# Nanobody design against a DUF2239 family protein

The target is a DUF2239 family protein from Rhodanobacteraceae.

Target sequence: MTNPSQKTAVQTTDSLAPARLQQVSRNVTMLPRHWEWLALQSRSASGTLRLLIDDARRDRDGAHRVRESKEKCYQFMRDMAGNRPHFEEAIRALFAANAALFHEKIALWPAAIREEISILSAPVWASVTEAESGS

Starting nanobody, numbered sequentially along the chain: QVQLQESGGGLVQAGGSLRLSCAASAASSSIRFMGWYRQAPGKERAAAAAATRGSSAYAADSVKGRFTISRDNAKNTVYLQMNSLKPEDTAVYYCAAFTFTPRFTRYWGQGTQVTVSS

Every structure and effect described here comes from computation, not measurement.

## Phe33Arg + Tyr58Trp

The Phe33Arg + Tyr58Trp candidate is predicted to associate less readily than the starting nanobody. Originally, Phe33 in CDR1 packs against target Phe76, Met80 and Glu116, and Tyr58 in CDR2 against target Met80, Pro110 and Ile113. The candidate cannot be placed reliably. A charge on this largely nonpolar patch, a bulkier ring, or both may be responsible.

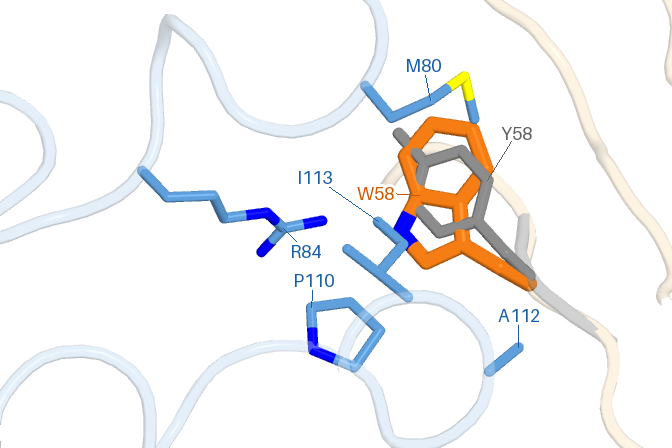
Tyr58Trp laid onto the earlier pose near target Met80, Pro110 and Ile113, with the old side chain gray, the new one orange and target residues blue. Throughout, dashed lines are the polar contacts of just the one model drawn; only those that persist from model to model count as bonds in the text.

## Phe100Tyr

Bearing Phe100Tyr in CDR3, the binder is predicted to bind more strongly. Phe100 makes a backbone hydrogen bond to target Lys72 and packs on Phe76, Glu116 and Leu120. Tyrosine gives up the Phe76 contact, keeps the others and adds a hydrogen bond to Glu116. Its hydroxyl probably suits a site where a carboxylate borders nonpolar surface. This candidate becomes the current lead.

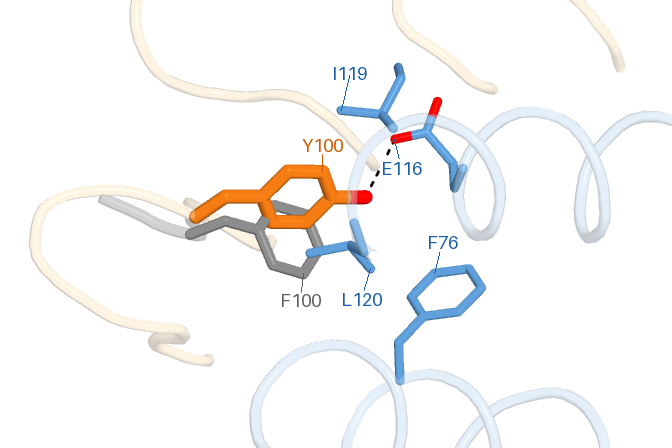
Phe100Tyr with target Phe76, Glu116, Ile119 and Leu120.

## Ser56Asn

With Ser56Asn in CDR2, predicted affinity is essentially neither gained nor lost. Both side chains rest on target Ala112 and hydrogen-bond to Glu115, and asparagine also reaches Ala111. Exchanging one small hydrogen-bond donor for another seems to matter little, and the replacement is not kept.

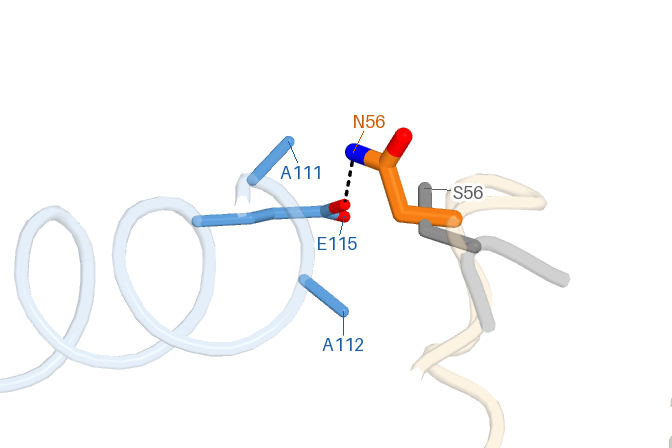
Ser56Asn with target Ala111, Ala112 and Glu115.

## Ala57Thr + Pro102Asp

For Ala57Thr + Pro102Asp, the computed verdict is unfavorable. In the current lead, Ala57 in CDR2 only grazes target Ala112, while Pro102 in CDR3 makes a backbone hydrogen bond to target Lys72. The candidate's position is uncertain. Losing proline may loosen the loop, but the two effects cannot be separated.

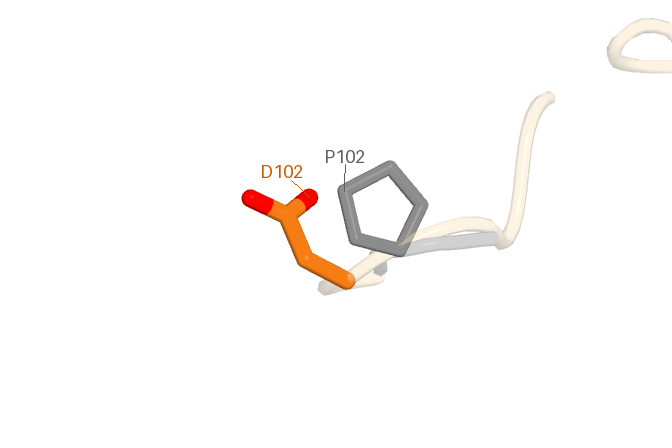
Pro102Asp, with no target residue near enough to be drawn.

## Arg103Val

Swapping in Arg103Val is expected to leave an about equally good binder. Arginine and valine alike only brush target Lys72, so this CDR3 side chain probably contributes little. The current lead stays.

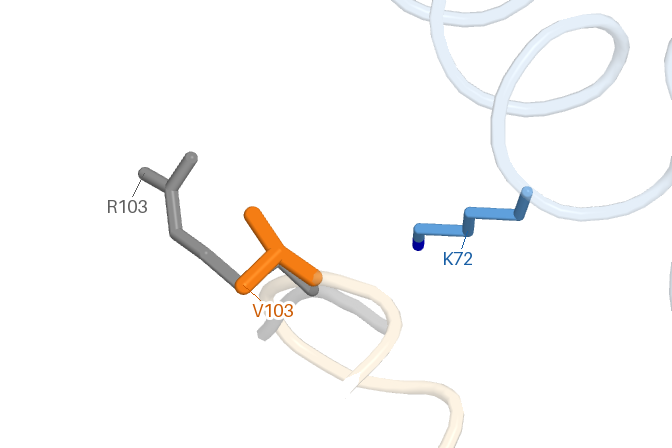
Arg103Val with target Lys72.

## Phe33Leu + Ser56Asn

The Phe33Leu + Ser56Asn candidate is modelled as associating more readily than the current lead, and both replacements are carried forward. Leu33 packs on target Phe76, Met80 and Glu116, as phenylalanine did, and Asn56 again adds Ala111. Binder Thr52 gains a hydrogen bond to target Glu115, and binder Arg106 no longer sits near the like-charged target Arg78.

Because Ser56Asn alone is neutral, the gain probably comes from Leu33 or from the pairing. A smaller nonpolar side chain may let the surfaces settle together better.

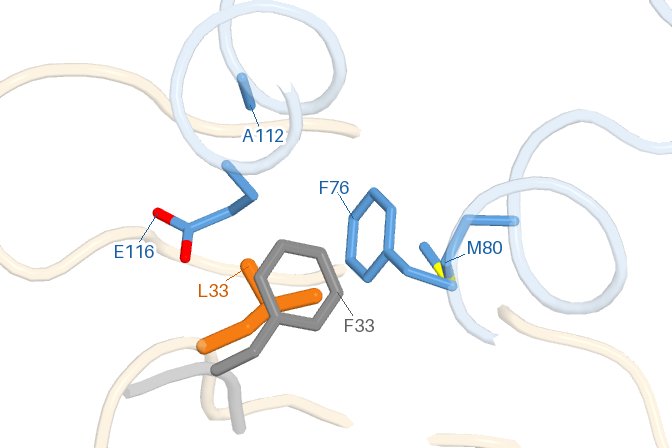
Phe33Leu with target Phe76, Met80, Ala112 and Glu116.

## Asn56Thr + Arg103Pro + Phe104Tyr

Carrying Asn56Thr + Arg103Pro + Phe104Tyr, the binder is predicted to bind far less strongly. In the current lead, Asn56 hydrogen-bonds to target Glu115, and Phe104 in CDR3 packs on target Lys72, Gln75 and Phe76. No dependable arrangement emerges for the candidate. Although position 103 accepts valine, proline restricts the backbone and could displace the neighboring ring. Either of the other replacements could also contribute.

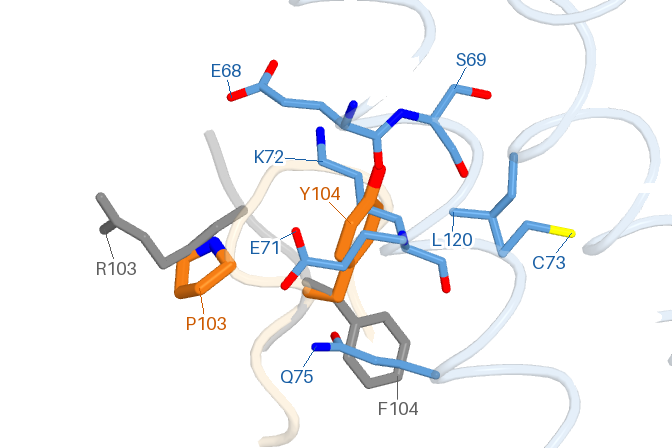
Phe104Tyr and Arg103Pro laid onto the earlier pose, near target residues including Glu71, Lys72 and Gln75.

## Leu33Ile + Asn56Phe + Phe104Trp

As a result of Leu33Ile + Asn56Phe + Phe104Trp, much predicted affinity is lost, and the binding geometry becomes unclear. Phenylalanine cannot supply Asn56's side-chain hydrogen bond to target Glu115. Isoleucine and tryptophan change the shapes that meet target Phe76, so poor fit is another possible cause.

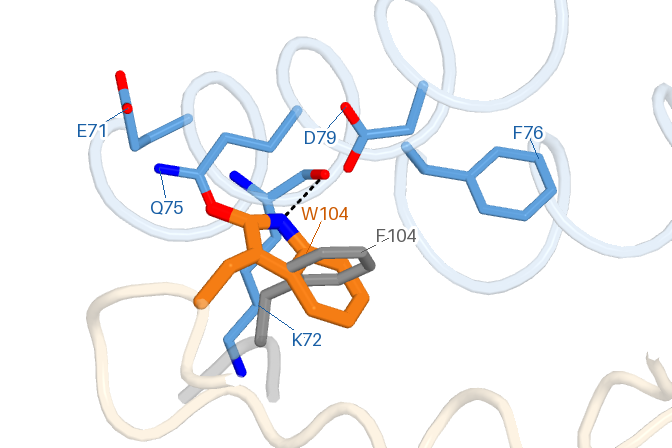
Phe104Trp with target Glu71, Lys72, Gln75, Phe76 and Asp79.

## Leu33Lys + Tyr100Asp + Arg106Asn

The computed verdict on Leu33Lys + Tyr100Asp + Arg106Asn is strongly unfavorable, with no trustworthy model of the complex. Lysine puts a charge where leucine meets target Phe76 and Met80. Aspartate brings a negative charge toward target Glu116, and asparagine cannot keep the salt bridge from Arg106 in CDR3 to target Asp79. Any of these could be costly.

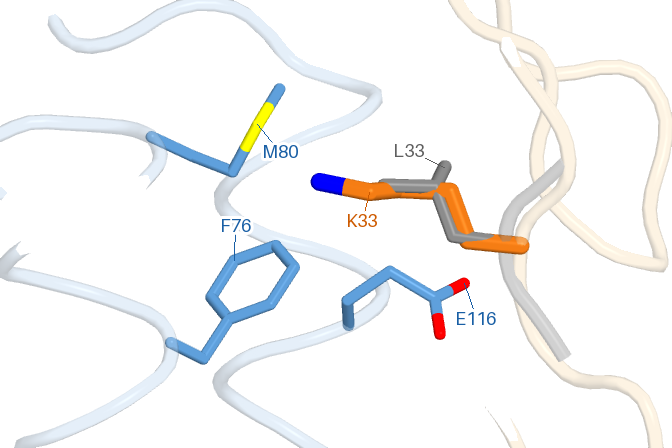
Leu33Lys laid onto the earlier pose, with target Phe76, Met80 and Glu116.

## Leu33Ile + Tyr100Arg + Pro102Gln

Introducing Leu33Ile + Tyr100Arg + Pro102Gln is expected to leave a much weaker binder, whose placement is unresolved. Arginine could in principle pair with target Glu116, but it may replace the ring poorly against Ile119 and Leu120. The candidate also alters the packing shape at 33 and loses the proline whose backbone bonds to target Lys72, so no single cause stands out.

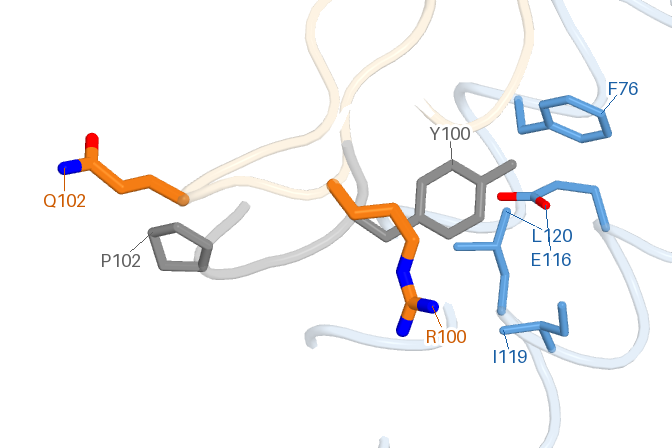
Tyr100Arg and Pro102Gln with target Phe76, Glu116, Ile119 and Leu120.

## Tyr100Gly + Thr101Ile + Phe104Ser

The Tyr100Gly + Thr101Ile + Phe104Ser candidate is predicted to associate far less readily than the current lead and has no well-defined position. Thr101 only skims target Lys72, whereas the two CDR3 rings cover surface from Lys72 and Phe76 to Leu120. Stripping away both rings is the likeliest explanation.

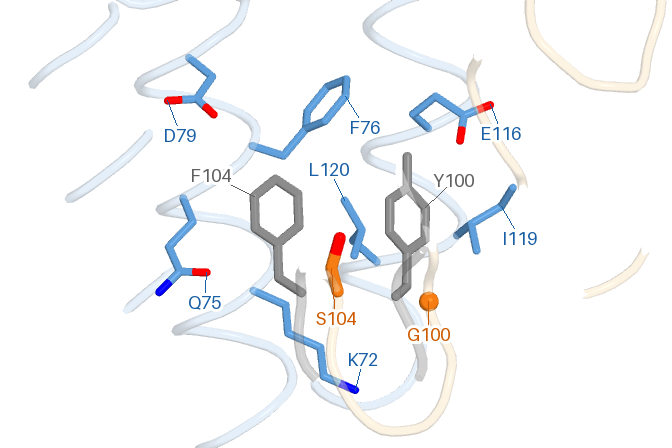
Phe104Ser and Tyr100Gly laid onto the earlier pose, with target residues including Lys72, Phe76, Glu116 and Leu120.

## Leu33Ile + Phe98Trp + Tyr100Glu

With Leu33Ile + Phe98Trp + Tyr100Glu, the binder is modelled as binding much less strongly, and its contacts cannot be assigned. Glutamate may repel target Glu116, tyrosine's former partner. Tryptophan enlarges a CDR3 side chain that already touches target Phe76. Every candidate with Ile33 has fared badly, but always alongside other replacements, so its own effect is unknown.

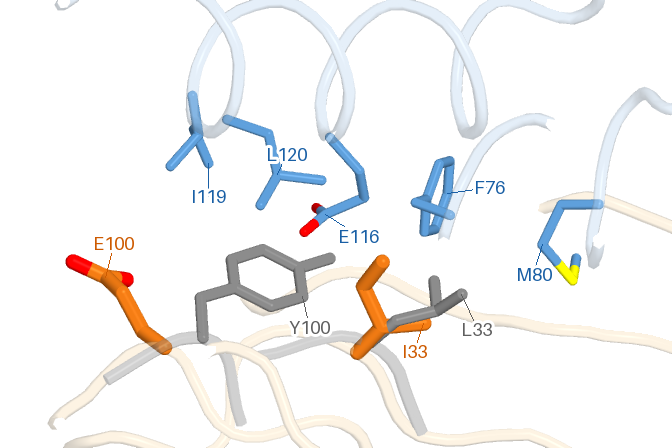
Tyr100Glu and Leu33Ile laid onto the earlier pose, with target Phe76, Met80, Glu116, Ile119 and Leu120.

## Thr52Tyr + Phe98Leu

Thr52Tyr + Phe98Leu brings a large loss of predicted affinity. Thr52 in CDR2 packs on target Ala112, Glu115 and Glu116 and hydrogen-bonds to Glu115, while Phe98 lies against target Phe76. The candidate yields no convincing complex. Tyrosine may be too large for threonine's space, though Leu98 is not tested separately.

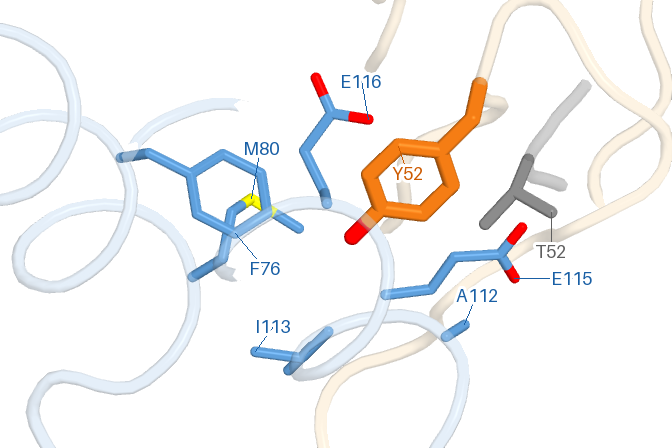
Thr52Tyr with target residues including Ala112, Ile113, Glu115 and Glu116.

## Gly54Lys

For Gly54Lys in CDR2, the computed verdict is unfavorable. Glycine hardly reaches target Glu115. Lysine packs against it without forming a salt bridge, and binder Asn56 loses its contact with target Ala111. The loop may depend on glycine's backbone freedom. An opposite charge nearby does not guarantee a useful pair.

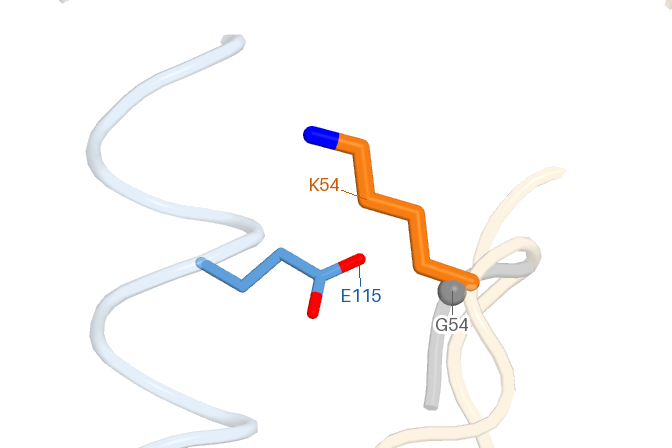
Gly54Lys with target Glu115.

## Thr52Ala + Ser55Arg + Phe98Ile

Swapping in Thr52Ala + Ser55Arg + Phe98Ile is expected to give a stronger binder, and this candidate becomes the current lead. Thr52's packing and hydrogen bond disappear, as do the slight contact of CDR2 Ser55 with target Glu115 and the packing of Phe98 on target Phe76. None of the new side chains touches the target consistently.

Their neighbors rearrange instead. Binder Ala50 gains target Met80, Leu33 and Tyr58 leave it, and Tyr58 picks up target Phe76 and Ala112. Smaller side chains at 52 and 98 may let the nanobody seat differently, although the contacts alone do not explain the gain.

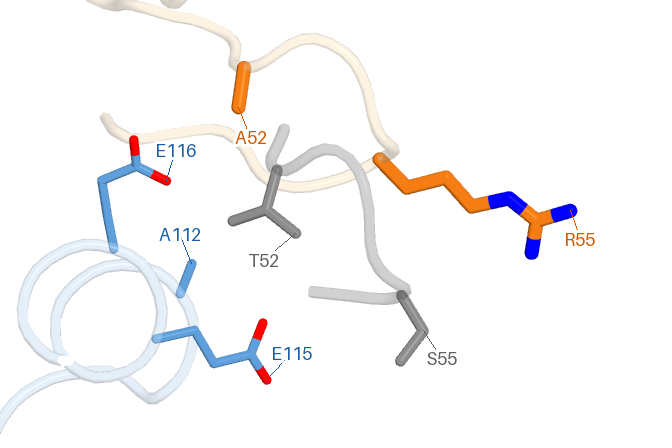
Thr52Ala and Ser55Arg with target Ala112, Glu115 and Glu116.

## Ala52Thr + Ile98Phe

The Ala52Thr + Ile98Phe candidate is predicted to associate far less readily than the current lead. Thr52 recovers its packing and its hydrogen bond to target Glu115, and Phe98 meets target Phe76 and Met80. However, binder Ala50 loses Met80, and framework Tyr37 loses its packing and hydrogen bond with target Asp79.

Arg55 is still present, so it appears insufficient for the previous gain. Ala52, Ile98 or both seem to be needed. Restoring direct contacts can evidently cost better ones elsewhere.

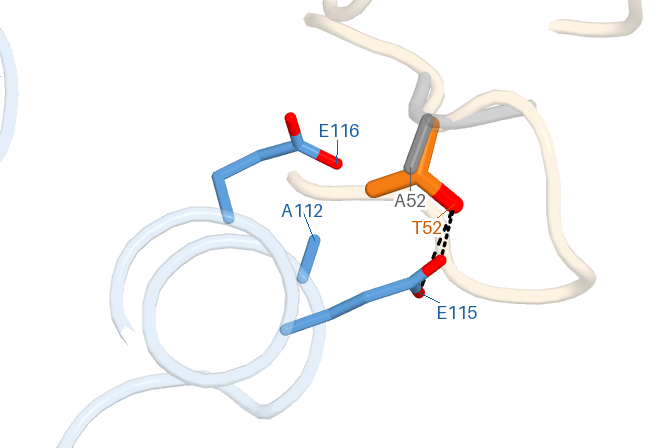
Ala52Thr, with the old binder laid onto the new pose, near target Ala112, Glu115 and Glu116.

## The final design

The best design carries Phe33Leu + Thr52Ala + Ser55Arg + Ser56Asn + Phe98Ile + Phe100Tyr. It is predicted to bind far better than the starting nanobody, with moderate confidence in the modelled interface.

Final sequence: QVQLQESGGGLVQAGGSLRLSCAASAASSSIRLMGWYRQAPGKERAAAAAAARGRNAYAADSVKGRFTISRDNAKNTVYLQMNSLKPEDTAVYYCAAITYTPRFTRYWGQGTQVTVSS

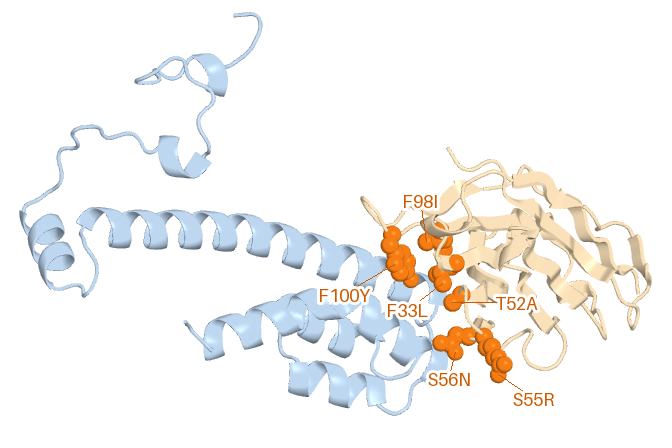
The final complex, with the target pale blue, the binder pale orange and side chains that differ from the start as orange spheres.

## What this target wants from a binder

The predictions favor nonpolar packing on the target's helical face. Binder Leu33, Tyr58 and Phe104 surround target Phe76, while Ala47 and Ala50 meet Met80. At binder position 100 they favor tyrosine, which both packs on target Leu120 and hydrogen-bonds to Glu116.

Around this patch, the favored design supplies polar partners. Binder Arg32 pairs with target Glu116, Arg106 and Tyr37 with Asp79, and Asp61 with Arg84. A small donor at binder position 56, serine or asparagine, serves target Glu115.

The predictions also favor keeping Gly54 and pairing Ala52 with the nonaromatic Ile98. They weigh against charged residues at binder positions 33 and 100, larger rings at 58, 98 and 104, bulk at 52 and 56, and loss of Pro102 or Phe104. These cautions come from combined replacements, so each is tentative on its own.